Researcher: The target is a DUF1822 family protein from an unclassified Okeania, possibly just one domain: MINKTELQPVIVTLDAETHQQAASVAGEQSNPEIGKQIYLNILAVKAVNNLLKWLDFSTDLQQVKSLNPILSGVLNATDLVVENKRLFCIPILPGKTEFSVPPDIPENIIGFVAVQFEQVLDKAKVLGYFPVTNVDNLPETIGLAQLQPLDNLFAVLEELKLQNEVEALEINALELLKQGMNELAEKFGWLLLNKQTNLAFDKELSTEELEITTDNFLSKQLKIAGQYFVLRLINQVKDGEIIWRFELQNLAVGGLIPAGFKLRLLTEYGENFEKNEAVSTHAVEKLYVDVILEPGEGLIWEIEPIPDDFSREILRF

The starting minibinder is: RTKEEREAEALFQFFAAIFEQTLYEAPLGDLDKVLRHFANVMRAFDLSEGYVQRAVAIYERVKAER

Structure prediction before any mutation:
């Protein structure tokens, strides 16, 4: 080894509110060993979260299992969601030179961060980063000597941040419809279906004084609040204008959309516009929004309640 | 006096400061729960029962003031 990279640890001060939260979760445990582990796990996750938020990375604390009073007692969880990936924040006490790799590593892991504490827990020393590129090749333990400088983690996160800004997934809906590109549509979870041969397509809607400009429509299956729905994207022509219908329907035969559902369209910049939302005030067969678009315009769709595995998409017309 | 005793005292003072702040901020009906949580945390970090009794004294003082 010609050059040993020296770690440049970052010291994070943890506020009273963090310790209050850690005490409330850990203090529910009667077993002292579990209580200590939960307390330190929360501090480690919060220290890394605070550092990464200070550096303007996107974190999600709602998915942090160590903050869950029920799960924290049965899981040794230290994962933090950052830039839509998982980072494991491992607390290290003085004298420790390695840590164990937890079981059940998720595929979206980017690595481990070691967070060192002294006997007084007011400060957390974020030591370094161990990258994960292939979850199938992880060792059983990782030595602190194997850590990389935190700058390597920041570089990975900057790349992900740029990808996330680009991956408001852009789907050219008009080209898919015109060219019948089933394989490409399926890559994004959309099915390209023929209006004339698809038994699920409701021809009564098509006869409401609208002309159909293509033989096809796009269909996406969604799971919402334990039930299956379909979102259809249908182009229609009326009086020389192209009208795009976003249509939500329960997939079950005879099924209805419950009261309180919302289907919302936004500009590609996330802005509301006039008549962009449909809300079910009672159970209805379909919920839809019709919109007139200029060529090249982009739209975002949203549904409340939020569908399972929802990913924000920009549909380009 | 010993390193271990100095470290235990420093840790207790750290927890006690946060505990006292929590006692003043929490609803009056929750003060018993706050004491239970911090006593368990102090035990989790190997603080002896003498330290836990000092925490009880803080609890009684703050409860009387509120």
């Amino acid at each position: 080894m010609i050059n040993k990279t020296e770690l440049q640890p970052v010291i994070v001060t943890l506020d009273a509110e963090t310790h209050q939260q850690a005490a409330s979760v850990a203090g529910e445990q009667s077993n002292p060993e579990i209580g200590k582990q939960i307390y330190l796990n929360i501090l480690a996750v919060k220290a890394v979260n605070n550092l990464l938020k200070w550096l303007d990375f996107s974190t999600d604390l709602q998915q942090v299992k160590s903050l869950n009073p029920i799960l924290s007692g049965v899981l040794n969880a230290t994962d933090l969601v950052v830039e839509n990936k998982r980072l494991f924040c491992i607390p290290i006490l003085p004298g420790k030179t390695e840590f164990s790799v937890p079981p059940d590593i998720p595929e979206n892991i980017i690595g481990f961060v070691a967070v060192q504490f002294e006997q007084v827990l007011d400060k957390a020393k974020v030591l370094g980063y161990f990258p994960v590129t292939n979850v199938d090749n992880l060792p059983e333990t990782i030595g602190l000597a194997q850590l990389q400088p935190l700058d390597n983690l920041f570089a990975v996160l900057e790349e992900l941040k740029l990808q996330n800004e680009v991956e408001a997934l852009e789907i050219n809906a008009l080209e898919l419809l015109k060219q019948g590109m089933n394989e490409l549509a399926e890559k994004f979870g959309w099915l390209l279906l023929n209006k004339q041969t698809n038994l699920a397509f409701d021809k009564e809607l098509s006869t409401e004084e609208l002309e159909i400009t293509t033989d096809n429509f796009l269909s996406k299956q969604l799971k919402i609040a334990g039930q299956y729905f379909v979102l259809r994207l249908i182009n229609q022509v009326k009086d020389g204008e192209i009208i795009w219908r976003f249509e939500l329907q329960n997939l079950a035969v005879g099924g209805l959309i419950p009261a309180g559902f919302k289907l919302r369209l936004l500009t590609e910049y996330g802005e509301n516009f006039e008549k962009n939302e449909a809300v079910s005030t009672h159970a209805v067969e379909k919920l839809y929004v019709d919109v007139i678009l200029e060529p090249g315009e982009g739209l975002i769709w949203e549904i409340e309640p939020i569908p399972d595995d929802f990913s924000r998409e920009i549909l380009r017309f | 006096r010993t390193k271990e005793e100095r470290e235990a005292e420093a840790l207790f003072q750290f927890f006690a400061a946060i505990f006292e702040q929590t006692l003043y901020e929490a609803p009056l009906g929750d003060l018993d729960k706050v004491l239970r949580h911090f006593a368990n945390v102090m035990r989790a970090f190997d603080l002896s029962e003498g330290y836990v009794q000092r925490a009880v004294a803080i609890y009684e003082r703050v409860k009387a003031e509120r």

How does it sit?

Modeller: All structures and binding outcomes here are computed, not measured. The binder's first helix lies against target H19, Q20 and the Q119 to D122 loop. Its second runs along target A23 to E28 and on to P32, K36, Y39 and L40.

Researcher: Binder L11 grazes the target loop, F38 contacts target A23, and A44 meets target P32 and K36. How does L11->F/F38->L/A44->Q change affinity?

Modeller: It probably lowers it sharply. No reliable pose emerges. Glutamine may crowd the space alanine occupies, but the three effects can't be separated.

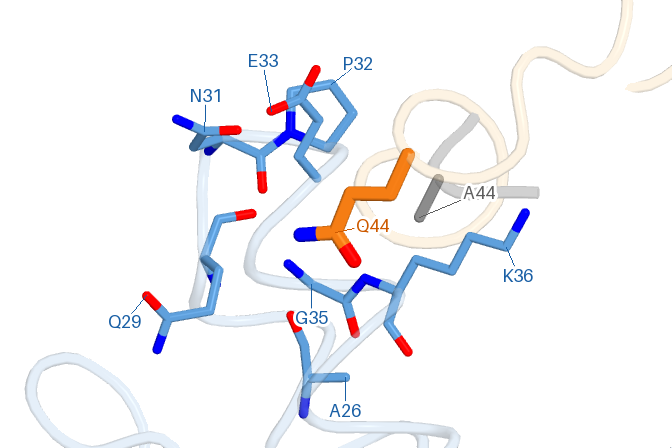
A44->Q overlaid on the earlier pose near target P32, G35 and K36, with the old side chain gray, the new orange and target residues blue. The close-ups each come from a single predicted structure, whose polar contacts are dashed; the text follows the consensus of the predictions, so the two can differ.

Researcher: Binder E7 rests on target Q119. How would E7->D change the interaction?

Modeller: It is predicted to strengthen it, making this the running best. D7 keeps the same charge and partner on a shorter side chain, so the contacts don't explain the gain.

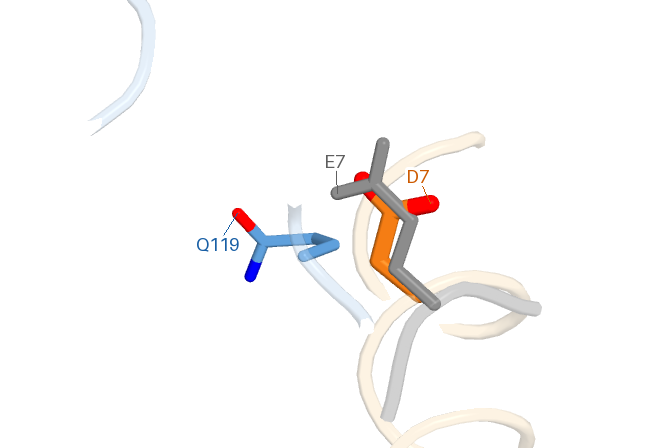
E7->D beside target Q119.

Researcher: Binder I18 touches target H19, V41 touches target A23 and Y39, and H37 lies along target S24, G27 and E28, hydrogen-bonding to E28. Does I18->Y/H37->Q/V41->W bind less or more avidly than the running best?

Modeller: Far less avidly, by prediction, with no dependable placement. Two large aromatic rings may not fit where compact aliphatic groups sit.

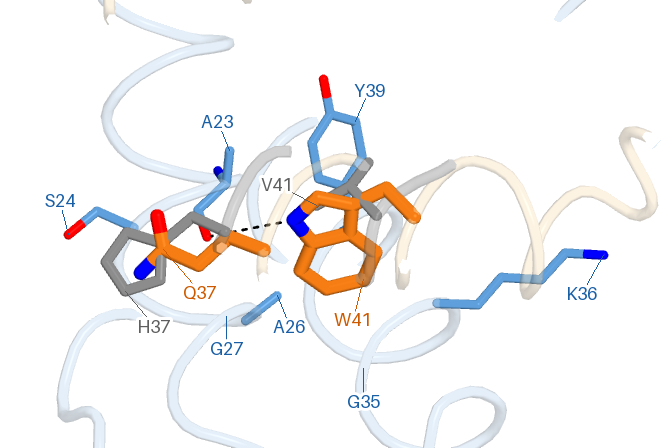
V41->W and H37->Q near target A23, S24, G27 and Y39.

Researcher: Binder A44 sits against target P32 and K36. What would you expect from A44->L alone?

Modeller: Probably much weaker binding. L44 adds target G35, but binder L11 loses target L121, and binder N40 stops packing against target G27. The extra bulk seems to nudge the binder out of position.

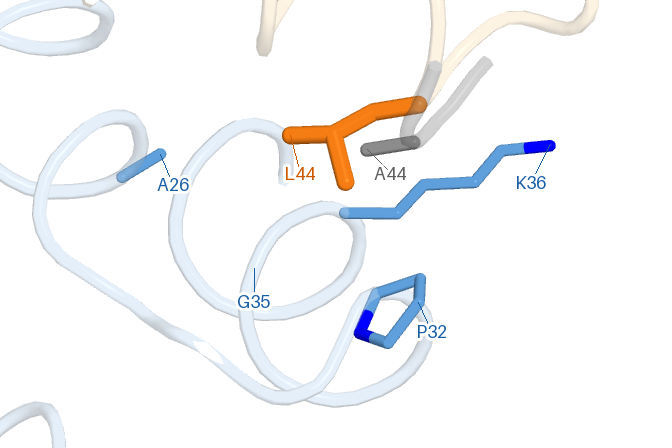
A44->L among target A26, P32, G35 and K36.

Researcher: Binder H37 covers target S24 and G27 and hydrogen-bonds to E28. Does H37->Q by itself improve recognition?

Modeller: No, predicted recognition is about the same, so the running best stands. Q37 keeps the bond to target E28 and adds one to the S24 backbone, but packs less on E28. Its amide apparently substitutes for histidine's polar ring.

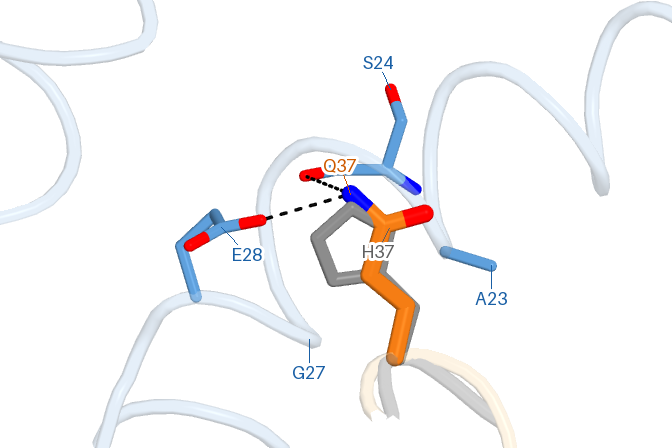
H37->Q near target S24, G27 and E28.

Researcher: Back at binder A44, next to target P32 and K36, how does A44->I change affinity?

Modeller: It probably lowers it greatly. I44 reaches target A26 and G35 as well, yet more contact doesn't mean a better fit. Together with leucine, this suggests room for only a small side chain.

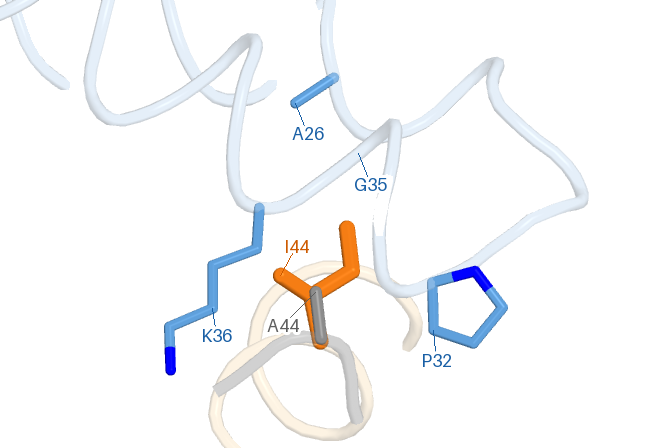
A44->I among target A26, P32, G35 and K36.

Researcher: Binder I18 leans on target H19. How would I18->A change the interaction?

Modeller: It would weaken it greatly in the prediction, leaving no convincing pose. A methyl group probably can't cover the histidine as isoleucine does, and may leave a gap.

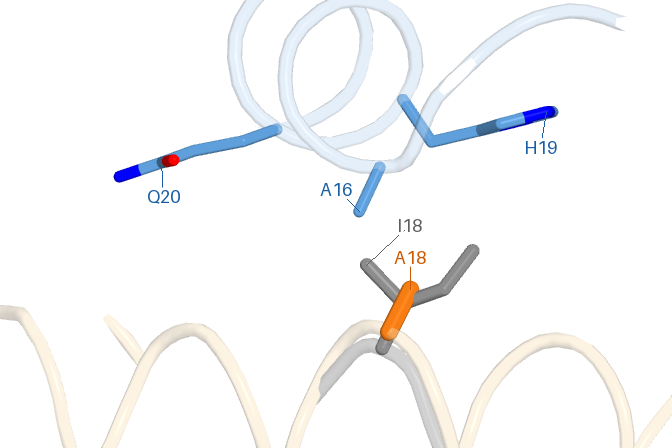
I18->A near target A16, H19 and Q20.

Researcher: Binder R1 and Y24 have no consistent target partners, while H37 meets target S24, G27 and E28. Does R1->M/Y24->R/H37->Q bind less or more avidly?

Modeller: More avidly, as modelled, and it becomes the running best, retaining D7. Q37 again bonds to target E28 and the S24 backbone, while M1 and R24 form no lasting target contact. Since H37->Q alone is neutral, the other replacements or the combination may be responsible, but the contacts don't show how.

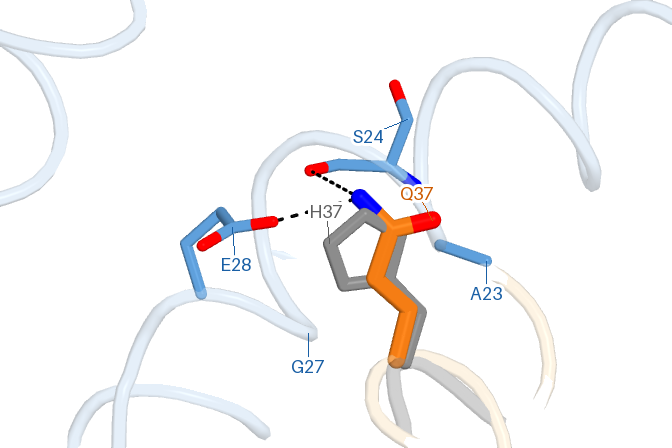
H37->Q beside target A23, S24, G27 and E28.

Researcher: Binder F45 nestles among target K36, Y39, L40 and L121. What would you expect from F45->Y?

Modeller: Probably far weaker binding, with no trustworthy pose. Tyrosine adds only a hydroxyl, but this largely nonpolar pocket may offer it neither room nor a hydrogen-bond partner.

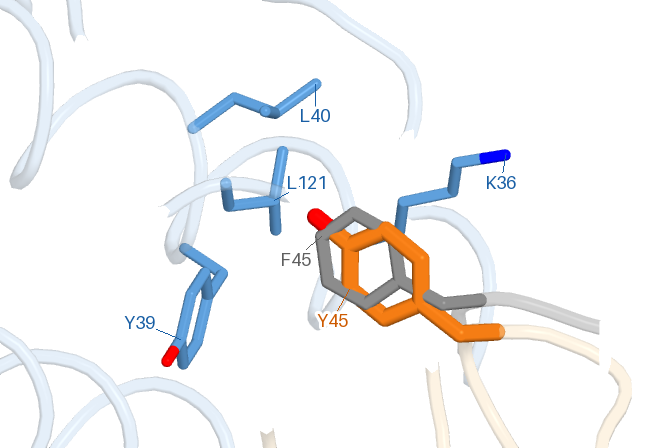
F45->Y among target K36, Y39, L40 and L121.

Researcher: Binder L11 skims the target loop, F14 contacts target H19 and V120 to D122, and E25 hydrogen-bonds to target Q20. Does L11->Y/F14->Y/E25->Q improve recognition?

Modeller: No, predicted recognition worsens. Y11 settles onto target Q119 to L121, Y14 adds hydrogen bonds to target H19 and the L121 backbone, and Q25 keeps the bond to Q20. However, binder F15 loses target L121. The new bonds may not repay that lost nonpolar packing, though no single replacement can be blamed.

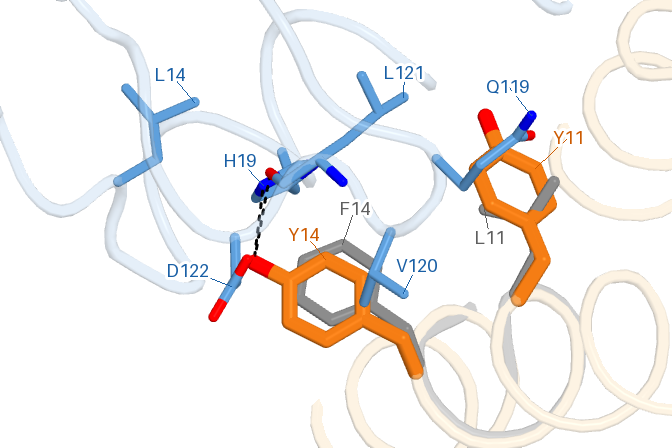
F14->Y and L11->Y near target H19 and Q119 to D122.

Researcher: Binder F15 touches target Y39 and L121, Q37 bonds to target S24 and E28, and V41 meets target A23 and Y39. How does F15->V/Q37->F/V41->E change affinity?

Modeller: It probably lowers it steeply, and the placement becomes uncertain. Losing an aromatic ring, giving up side-chain hydrogen bonds and putting charge on a nonpolar patch could each contribute.

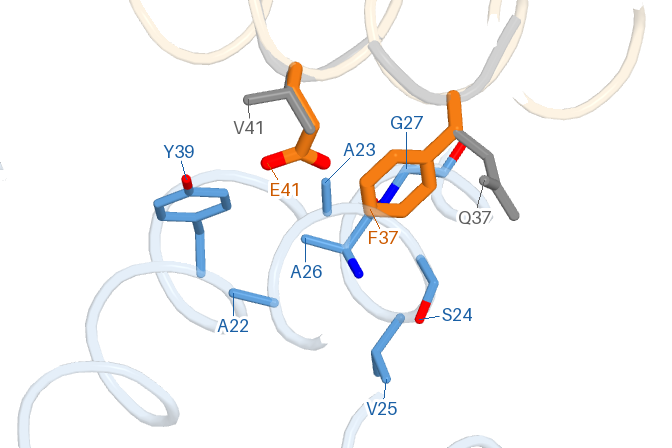
Q37->F and V41->E overlaid on the earlier pose near target A23, S24, G27 and Y39.

Researcher: Binder D7 contacts target Q119, F38 target A23, and A44 target P32 and K36. How would D7->T/F38->V/A44->T change the interaction?

Modeller: It would be expected to weaken it greatly, with no clear binding mode. Branched threonine may be too large at 44, and valine may fall short of target A23, but neither is tested alone.

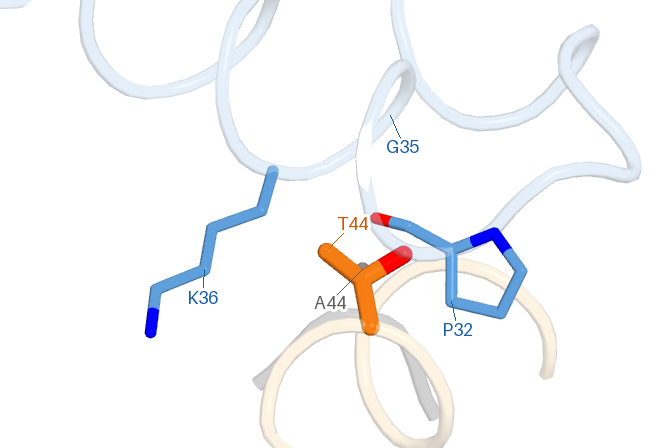
A44->T overlaid on the earlier pose near target P32, G35 and K36.

Researcher: Binder T22 and E25 both hydrogen-bond to target Q20, and F45 fills the pocket by target Y39 and L121. Does T22->V/E25->S/F45->L bind less or more avidly?

Modeller: Much less avidly, the prediction says, without a credible pose. Valine lacks threonine's hydroxyl, serine may not reach Q20, and leucine may underfill the pocket. Any of these could matter.

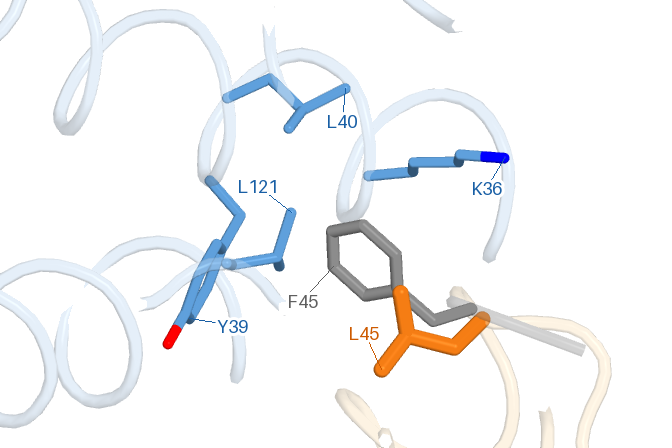
F45->L overlaid on the earlier pose among target K36, Y39, L40 and L121.

Researcher: Binder A10 brushes target V120, T22 bonds to target Q20, and V41 rests on target A23 and Y39. What would you expect from A10->L/T22->Q/V41->Y?

Modeller: Probably much weaker binding, again with no reliable placement. All three side chains grow, so crowding is plausible, though its source is unresolved.

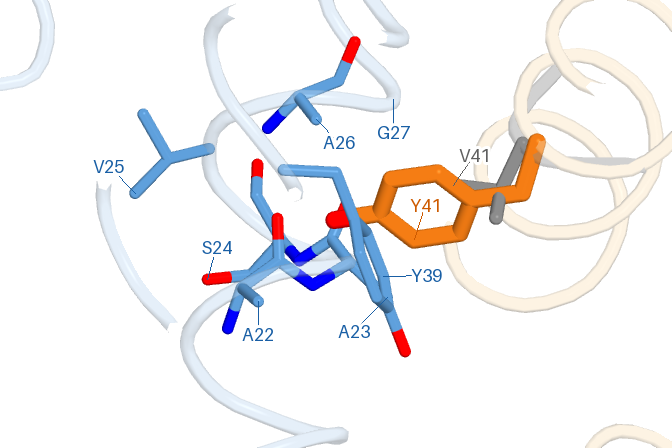
V41->Y overlaid on the earlier pose near target A23, A26, G27 and Y39.

Researcher: Which design is best overall?

Modeller: The one carrying R1->M/E7->D/Y24->R/H37->Q, which has a confidently modelled interface and is predicted to bind far better than the start: MTKEERDAEALFQFFAAIFEQTLREAPLGDLDKVLRQFANVMRAFDLSEGYVQRAVAIYERVKAER

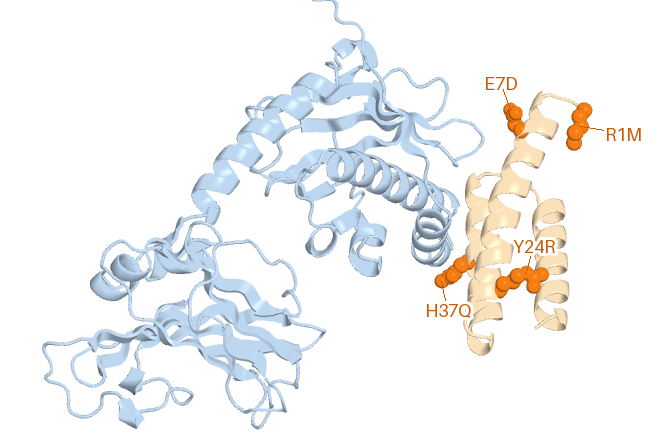
The final complex, with the target pale blue, the binder pale orange and side chains that differ from the start as orange spheres.

Researcher: What does this target want from a binder?

Modeller: The predictions favor a closely fitted nonpolar core. Single replacements support binder F45 in the pocket of target K36, Y39, L40 and L121, I18 against target H19, and a small A44 by target P32. Binder F14, F15, F38 and V41 complete that core, though they are only changed in combinations.

Around it, the predictions favor aspartate at binder 7 near target Q119, and histidine or glutamine at 37 for target E28. The best design also keeps T22 and E25 bonding to target Q20, and N40 to the target G27 backbone.

They disfavor bulk at binder 44, a hydroxyl on the ring at 45, trimming 18 to alanine and, less certainly, large or charged groups at 41. Added contacts appear to be a poor trade when existing packing slips.